A binder for SarZ, an HTH-type transcriptional regulator from Latilactobacillus, faces a mixed surface. The site's helices display oily and aromatic side chains among charged ones, so the binder must cover the nonpolar patches without burying charges that have no partner.

Target sequence: MVDRMMSFFEELQRLDNAWRALNQLTKEYEISFEQFMLLKRISLEKRITPTALSDELKISRPAVSRKINQLYRNEYLNKIRSFENEDQRIVELEISNKGNRIMAELDKRFDEKIPDIDFPTQKITETVSLLRKISRD

Starting binder, a 79-residue miniprotein: SEEIRREIRRIAEEAYRRYGGGLEKQVEEATEEAYSLFKFFVEELGFSPEEALAIVRKLVKYGVLAERLELALELIRKQ

Predicted structure:
């Protein structure tokens, strides 16, 4: 019993180490891992709004705005105004050429790093869900 | 009890600061789930409040981590 709980927490610590390794890779490009997630999400579509980023990544609108401004200042993204909605100024985001180069480099490095890091996220999610069910009974 | 709930909320906020995310609703839900686990450990399993809080701290931390990693891996694997 105790040995199984210790094995479970050791597995979770291994995931924290993996998170730290991923975050260290993005730090070399002067962005946080959360800023990387924002850029990656932006790169998957031609254009996206800050509101959609906030909703999909579960990051508050003020925090998205601050991180977008940092990425814009580093020239990793472009801001595009839409003239189709004259009564509401909608600013859309797209990845810049510099941002695309950074994403390509990080994608390669993540591919090299990820095969060495085991991410049993489904097992962990199921375990957390089971513990939550037990606490409710 | 209200003091323990506030401490658990601080733990949830710390986890979201570390791993990202942390909308108010997420923090509220994590706090309530963690507080339920805390009560279960103390009231049903007989743990001391200190022991229960230490366990809950780990569970909150790794629950948030798993959530953020799963989202990140989903993004990384899309092209």

Every structure and outcome here reflects a computer model's view of the interface, not a laboratory measurement. Each candidate is made from, and compared with, the working design, meaning the best so far. Residues belong to the binder unless marked as the target's.

Candidate 1 combines E33P, L59M and R68G. In helix 2, E33 forms a salt bridge with target R132. In helix 3, L59 rests against target F9 and L131, while R68 pairs with target E34 and hydrogen-bonds to the backbone of target L57. Do these changes help or hurt?

Prediction: They hurt badly, and the model cannot place the binder with confidence. Proline may disrupt helix 2, and glycine cannot supply arginine's polar links, but the effects cannot be separated.

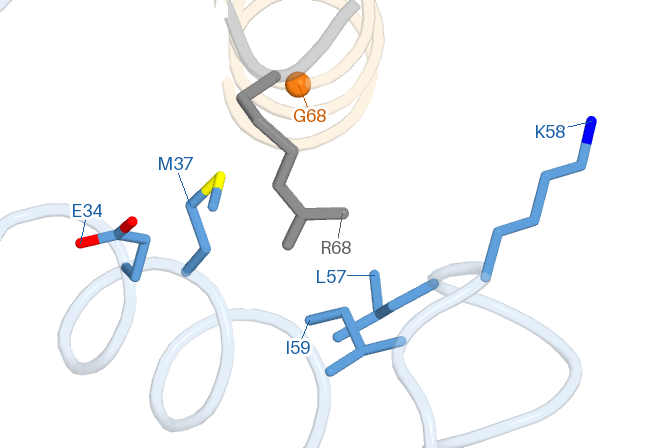
R68G beside target E34, M37, L57, K58 and I59, with the old side chain gray, the new one orange and target residues blue, as in all the close-ups. These views use one predicted model apiece and draw its polar contacts as dashes; only those that persist from model to model count as bonds in the text.

Candidate 2 makes E33K alone, reversing the charge that pairs with target R132. Is this expected to increase affinity?

Prediction: No; essentially no change is expected, and E33 stays. The lysine sits near the like-charged target R132, while Y62 gains contact with target F8. The salt bridge apparently contributes little.

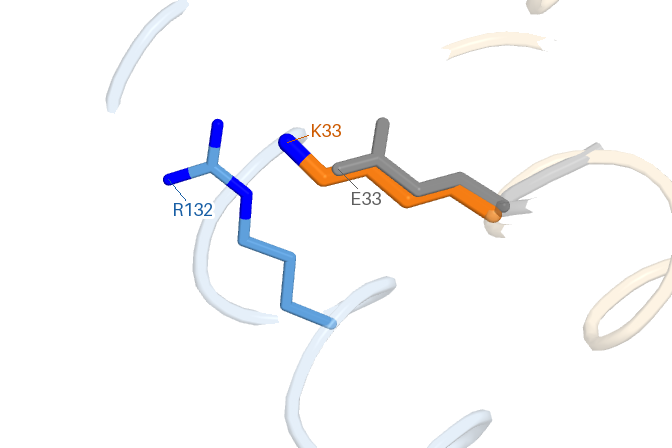
E33K beside target R132.

Candidate 3 makes Y62V, L65M, R68H and I76L, all in helix 3. Y62 touches target L12 and hydrogen-bonds to target Q13, L65 lies against target L15, D16 and W19, R68 links to target E34 and L57, and I76 meets target I114. Does this variant bind more tightly than the working design?

Prediction: No, far less tightly, with no reliable arrangement of the complex. Valine covers less surface than tyrosine, and histidine is shorter than arginine and usually uncharged, so several contacts may suffer together.

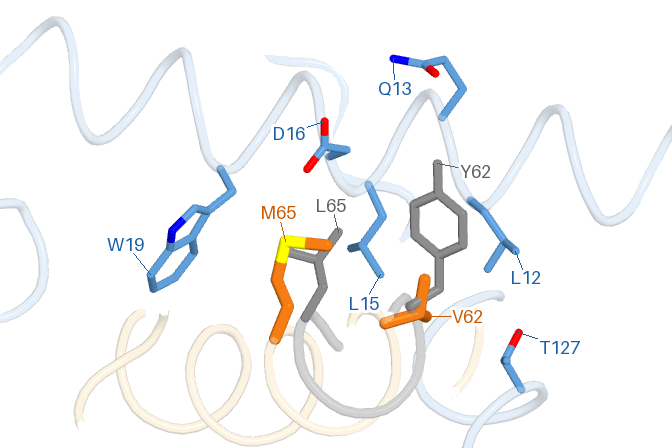
Y62V and L65M among target L12, Q13, L15, D16, W19 and T127.

Candidate 4 carries G21Y, A66V and R68K. The backbone of loop residue G21 hydrogen-bonds to target E34, which is also R68's salt-bridge partner, and A66 in helix 3 touches target I124. Is this set a help, a hindrance or neither?

Prediction: A hindrance. Y21 reaches target S60, A63 and R66, V66 adds target L15, and K68 keeps the salt bridge and touches target W19. However, position 68 loses its bond to the target L57 backbone, and G22 loses its own to target K58. These losses may outweigh the gains.

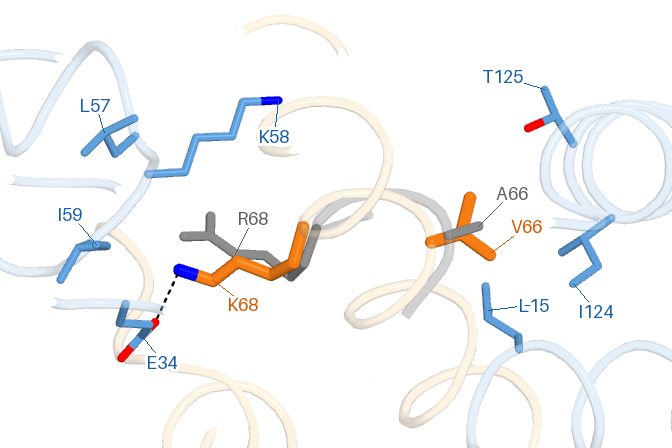
R68K and A66V near target L15, E34, L57, K58, I59, I124 and T125.

Candidate 5 joins Y19V, G21Y, R68V and Q79I. Y19 in helix 1 hydrogen-bonds to target D16 and leans on target W19. G21 and R68 both engage target E34, and the terminal Q79 grazes target K40, L44 and D107. Is complex formation favored or disfavored?

Prediction: Strongly disfavored, and no trustworthy pose emerges. Valine cannot reproduce the side-chain hydrogen bonds of Y19 or R68, a plausible but unisolated cause.

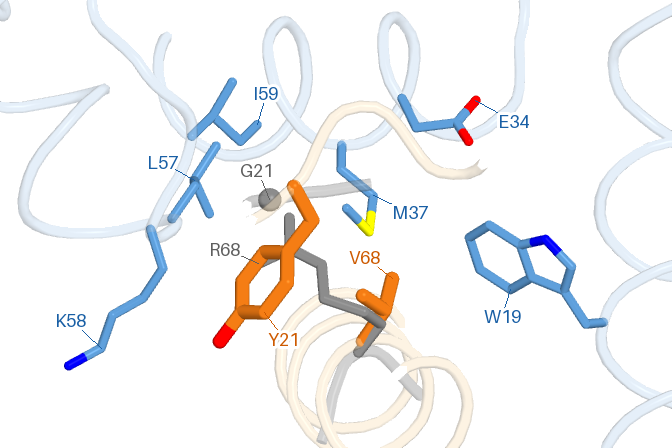
R68V and G21Y near target W19, E34, M37, L57, K58 and I59.

Candidate 6 makes E32R, at a helix 2 position with no lasting target contact. Does this affect binding?

Prediction: It seems to: binding improves, and E32R enters the working design. R32 also makes no lasting contact, but S36 gains a hydrogen bond to the backbone of target S135, and L59 and Y62 reach target F8. The effect is presumably indirect, and the contacts do not reveal how it arises.

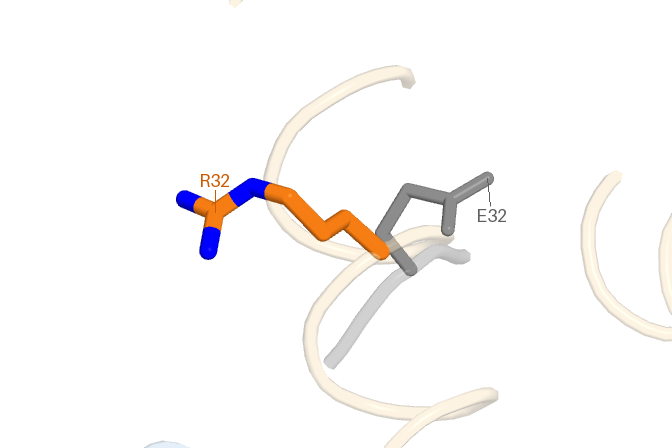
E32R, with no target residue near enough to be drawn.

Candidate 7 makes I76K. In the working design, this isoleucine near the end of helix 3 nestles against target F33, F36 and F110. Does the change help or hurt?

Prediction: It hurts. K76 forms a salt bridge with target D111 but gives up the aromatic cluster, and L73 loses target F119. New polar links elsewhere, including K61 with target D16, do not compensate. An exposed ion pair is probably a poor trade for nonpolar burial.

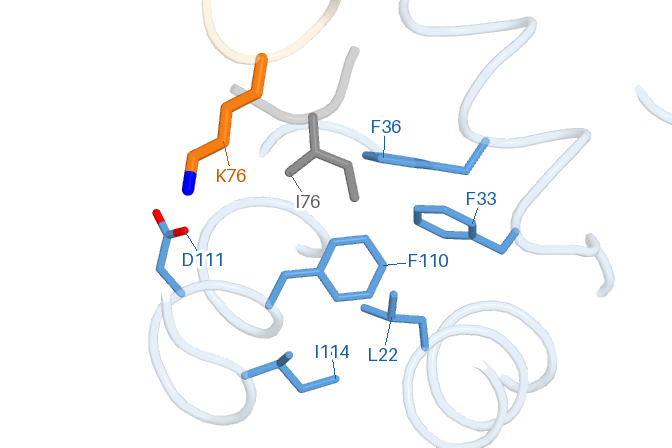
I76K among target L22, F33, F36, F110, D111 and I114.

Candidate 8 makes R68F alone. The arginine now lies against target W19, besides bonding to target E34 and the target L57 backbone. Is an increase in affinity expected?

Prediction: No; a large decrease is expected, and the binder's placement becomes uncertain. A phenyl ring could touch tryptophan but offers neither charge nor hydrogen-bond donors. This single change suggests that arginine's polar end matters, consistent with every earlier replacement here.

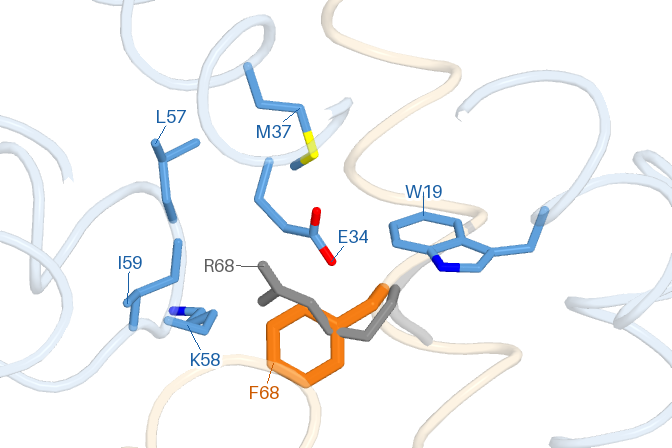
R68F beside target W19, E34, M37, L57, K58 and I59.

Candidate 9 combines L23Y, E33L, L65E and Q79R. Loop residue L23 touches target K58 and S60, E33 now meets target S135, L65 covers target L15, D16 and W19, and Q79 brushes target L44. Does this variant bind more tightly than the working design?

Prediction: No, much less tightly, and the model settles on no dependable complex. L65E is a natural suspect, since it would put a negative charge beside nonpolar groups and target D16, but the other changes may contribute.

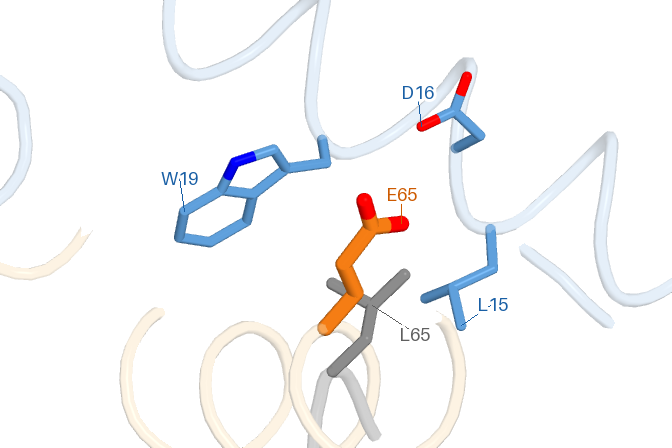
L65E facing target L15, D16 and W19.

Candidate 10 brings together E33M, Y62F and E70T. E33 touches target S135. Y62 sits among target F8, L12, L15 and T127 and hydrogen-bonds to target E11, while E70 in helix 3 only skims target T125. What is the verdict: help, hindrance or neither?

Prediction: A help, and all three changes are carried forward. M33 lies along target R132 and S135. F62 loses the hydrogen bond but keeps its neighbors and adds target I124, while T70 lightly touches target F119. Removing the hydroxyl may let the ring settle into a mostly oily pocket, though the credit belongs to the set.

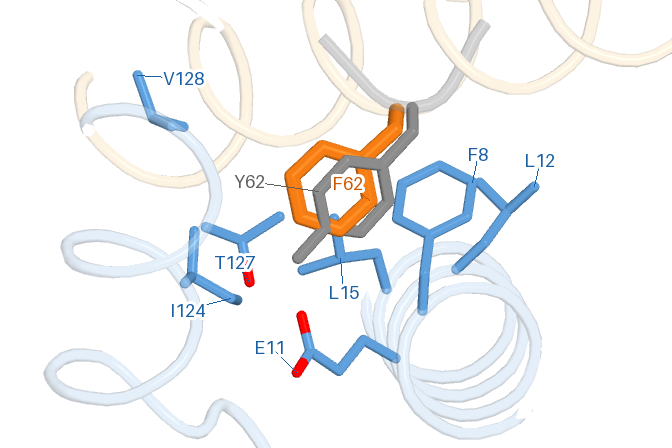
Y62F among target F8, E11, L12, L15, I124, T127 and V128.

Candidate 11 makes L45K, K58A, L59A and A66Y. L45 in helix 2 has no persistent target contact. In helix 3, K58 touches target F9 and L12, L59 touches target F8 and L131, and A66 only grazes target L15, I124 and V128. Is complex formation favored or disfavored?

Prediction: Favored, and all four changes join the working design. Y66 spreads over target P120, I124 and V128. A58 meets target F8 and F9, A59 retains target L131, and K45 brushes target M1. M33 also gains a backbone hydrogen bond to target S135. Trimming two side chains while filling space with another may seat the helix better, although none is tested alone.

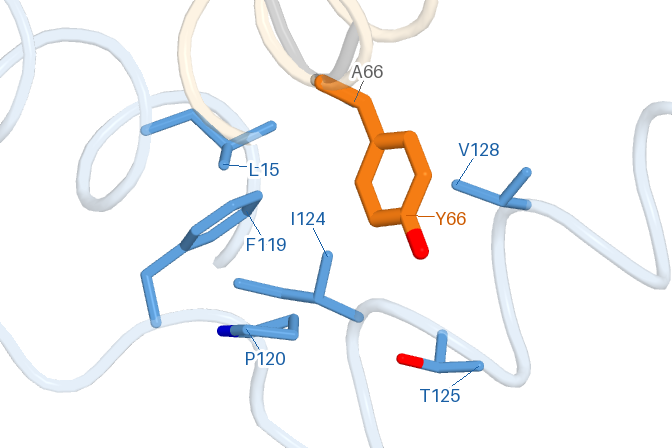
A66Y near target L15, F119, P120, I124, T125 and V128.

Candidate 12 carries G21N, I55V, Y66W and R77L. G21 bonds through its backbone to target E34. Along helix 3, I55 touches target M5, Y66 covers target P120, I124 and V128, and R77 skims target I114. Does this set affect binding?

Prediction: It seems to: binding weakens greatly. N21 keeps the backbone bond and adds target A63, V55 retreats from target M5, W66 exchanges target P120 for L15, and L77 makes no lasting contact. L69 loses target W19, and M33 loses its bond to target S135. The bulkier residues at 21 and 66 may shift the binder, but no single cause stands out.

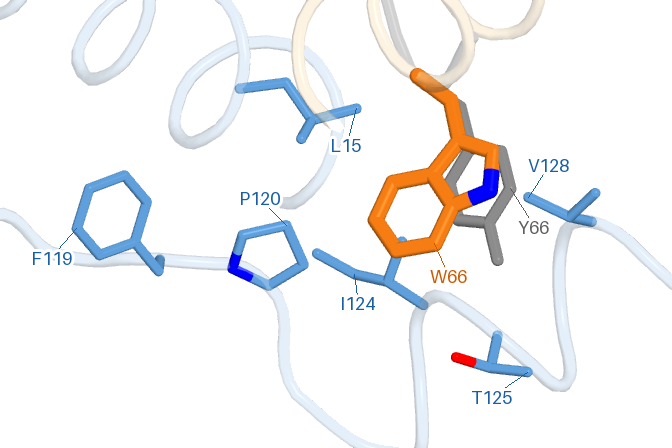
Y66W near target L15, F119, P120, I124, T125 and V128.

Candidate 13 makes F40Y, adding a hydroxyl to the helix 2 ring that rests on target I134. Does it help or hurt?

Prediction: It hurts. Y40 still touches target I134, but M33 loses its backbone bond to target S135. The hydroxyl gains no target partner and may nudge the helix out of position.

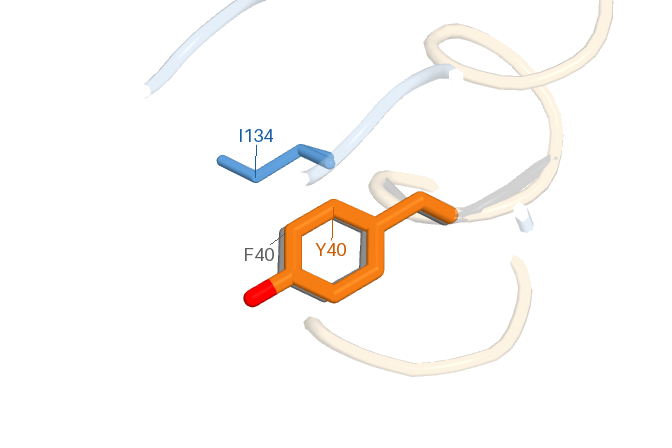
F40Y beside target I134.

Candidate 14 makes S36I. This helix 2 serine touches target S135 and hydrogen-bonds to its backbone. Is the change expected to increase affinity?

Prediction: No; a large decrease is expected. I36 keeps the contact but cannot make the side-chain hydrogen bond, and M33 loses both its bond to target S135 and its contact with target R132. The position appears to need a hydrogen-bond donor.

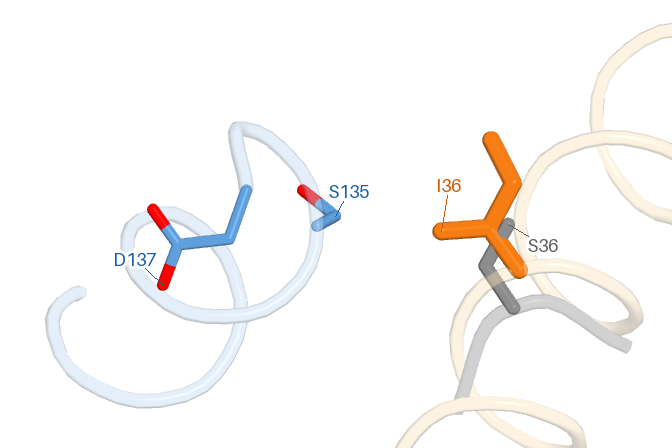
S36I beside target S135 and D137.

Candidate 15 combines K45R, L71V and L75R. K45 lightly touches target M1. In helix 3, L71 lies against target M37 and L57, and L75 against target M37, K40 and R41. Does this variant bind more tightly than the working design?

Prediction: No, far less tightly, with no confidently modelled complex. Arginine at 75 would face two positive target residues, and valine at 71 would have less reach. Either could contribute.

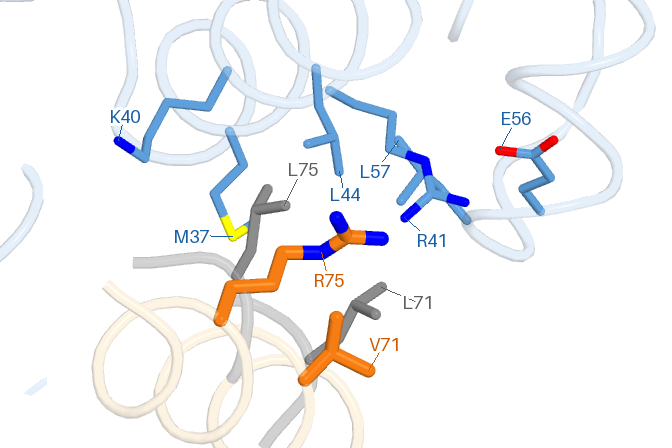
L75R and L71V near target M37, K40, R41, L44, E56 and L57.

Candidate 16 makes G21M alone, at the loop glycine whose backbone bonds to target E34. Is it a help, a hindrance or neither?

Prediction: A major hindrance. M21 touches target A63, and the backbone bond to target E34 passes to G20. R68 loses its salt bridge with that glutamate, and M33 loses hold of target S135. The loop may depend on glycine's small size or backbone freedom, which would fit the tyrosine and asparagine variants too.

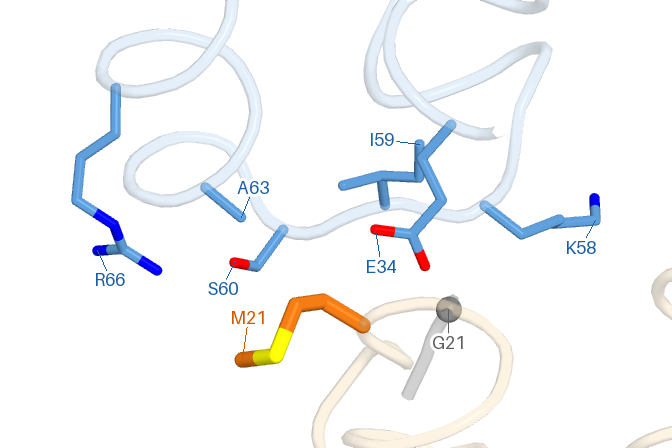
G21M near target E34, K58, I59, S60, A63 and R66.

Candidate 17 makes L69A. This helix 3 leucine fits among target L15, A18, W19 and F119. Is complex formation favored or disfavored?

Prediction: Strongly disfavored. A69 only just reaches target L15 and W19, while F62 loses target E11 and M33 loses its bond to target S135. Shortening the side chain probably leaves a cavity in the nonpolar center of the interface.

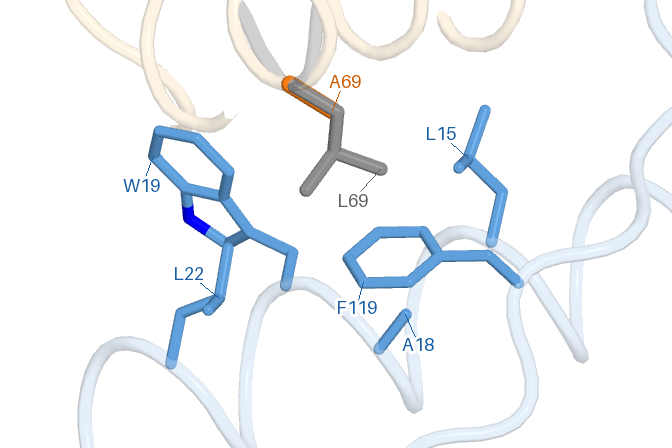
L69A among target L15, A18, W19, L22 and F119.

Candidate 18 makes S36N, replacing the serine that hydrogen-bonds to the backbone of target S135. Does this affect binding?

Prediction: It seems to: binding improves, and S36N is kept. N36 preserves both the bond and the contact, and distant K78 makes a backbone hydrogen bond to target K40. The amide supplies the donor that isoleucine lacks, perhaps with better reach than serine, though the contacts do not settle why it does better.

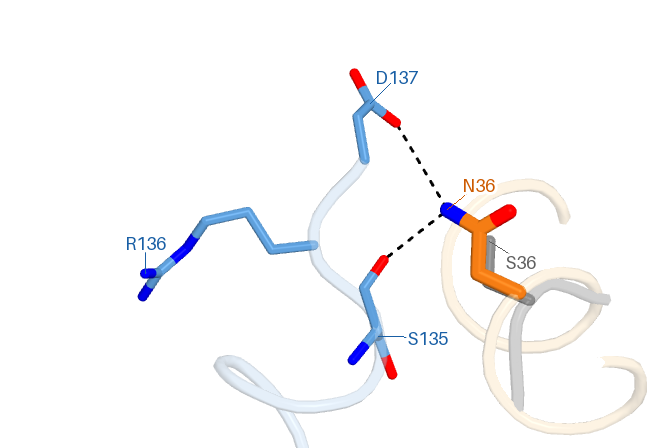
S36N beside target S135, R136 and D137.

Candidate 19 makes Q26G, N36R and L73M. Q26 in helix 2 touches target K58, N36 bonds to the target S135 backbone, and L73 in helix 3 meets target L22 and F119. Do these changes help or hurt?

Prediction: Neither, and the working design stands. R36 keeps the hydrogen bond, G26 loses its contact, and M73 moves to target I114 and I117. The loop at 21–23 gains backbone bonds to target E34 and K58, while L71 loses target M37 and K78 loses its bond to target K40. Gains and losses may cancel.

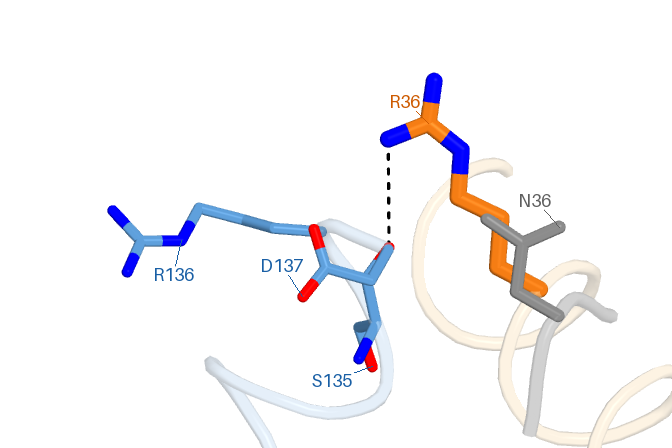
N36R beside target S135, R136 and D137.

The best design overall is candidate 18, which carries E32R, E33M, S36N, L45K, K58A, L59A, Y62F, A66Y and E70T. Its interface is modelled with confidence, and it is predicted to bind far better than the starting design.

Final sequence: SEEIRREIRRIAEEAYRRYGGGLEKQVEEATRMAYNLFKFFVEEKGFSPEEALAIVRAAVKFGVLYERLTLALELIRKQ

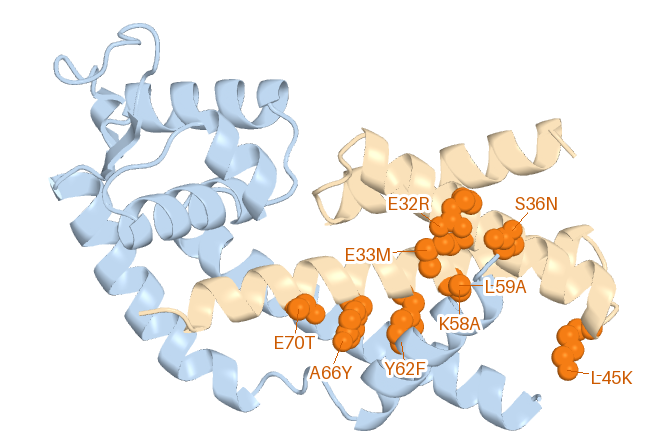
The whole final complex, with the target pale blue, the binder pale orange and side chains that differ from the start shown as orange spheres.

The predictions favor a binder whose helix 3 presents a long nonpolar face. L69 fills the pocket by target L15, W19 and F119, and I76 meets target F33, F36 and F110; both have support from single changes. F62 and Y66 cover the patch around target I124 and V128, with alanines at 58 and 59, although these are favored only as parts of sets. L65, L71, L73 and L75 complete the face. On helix 2, phenylalanine is preferred to tyrosine at 40, beside target I134.

The favored polar features mostly address the target's backbone. Position 36 wants a hydrogen-bond donor for target S135, with asparagine the best tested alone. Position 68 wants arginine, which in the final model touches target W19 and bonds to the target L57 backbone, although its salt bridge with target E34 is no longer evident. Glycine is preferred at 21, and arginine at 32 helps without direct contact.

The predictions argue against shrinking L69, replacing R68, adding a side chain at 21, making 36 nonpolar, or putting charge into the nonpolar face, even where it gains a salt bridge.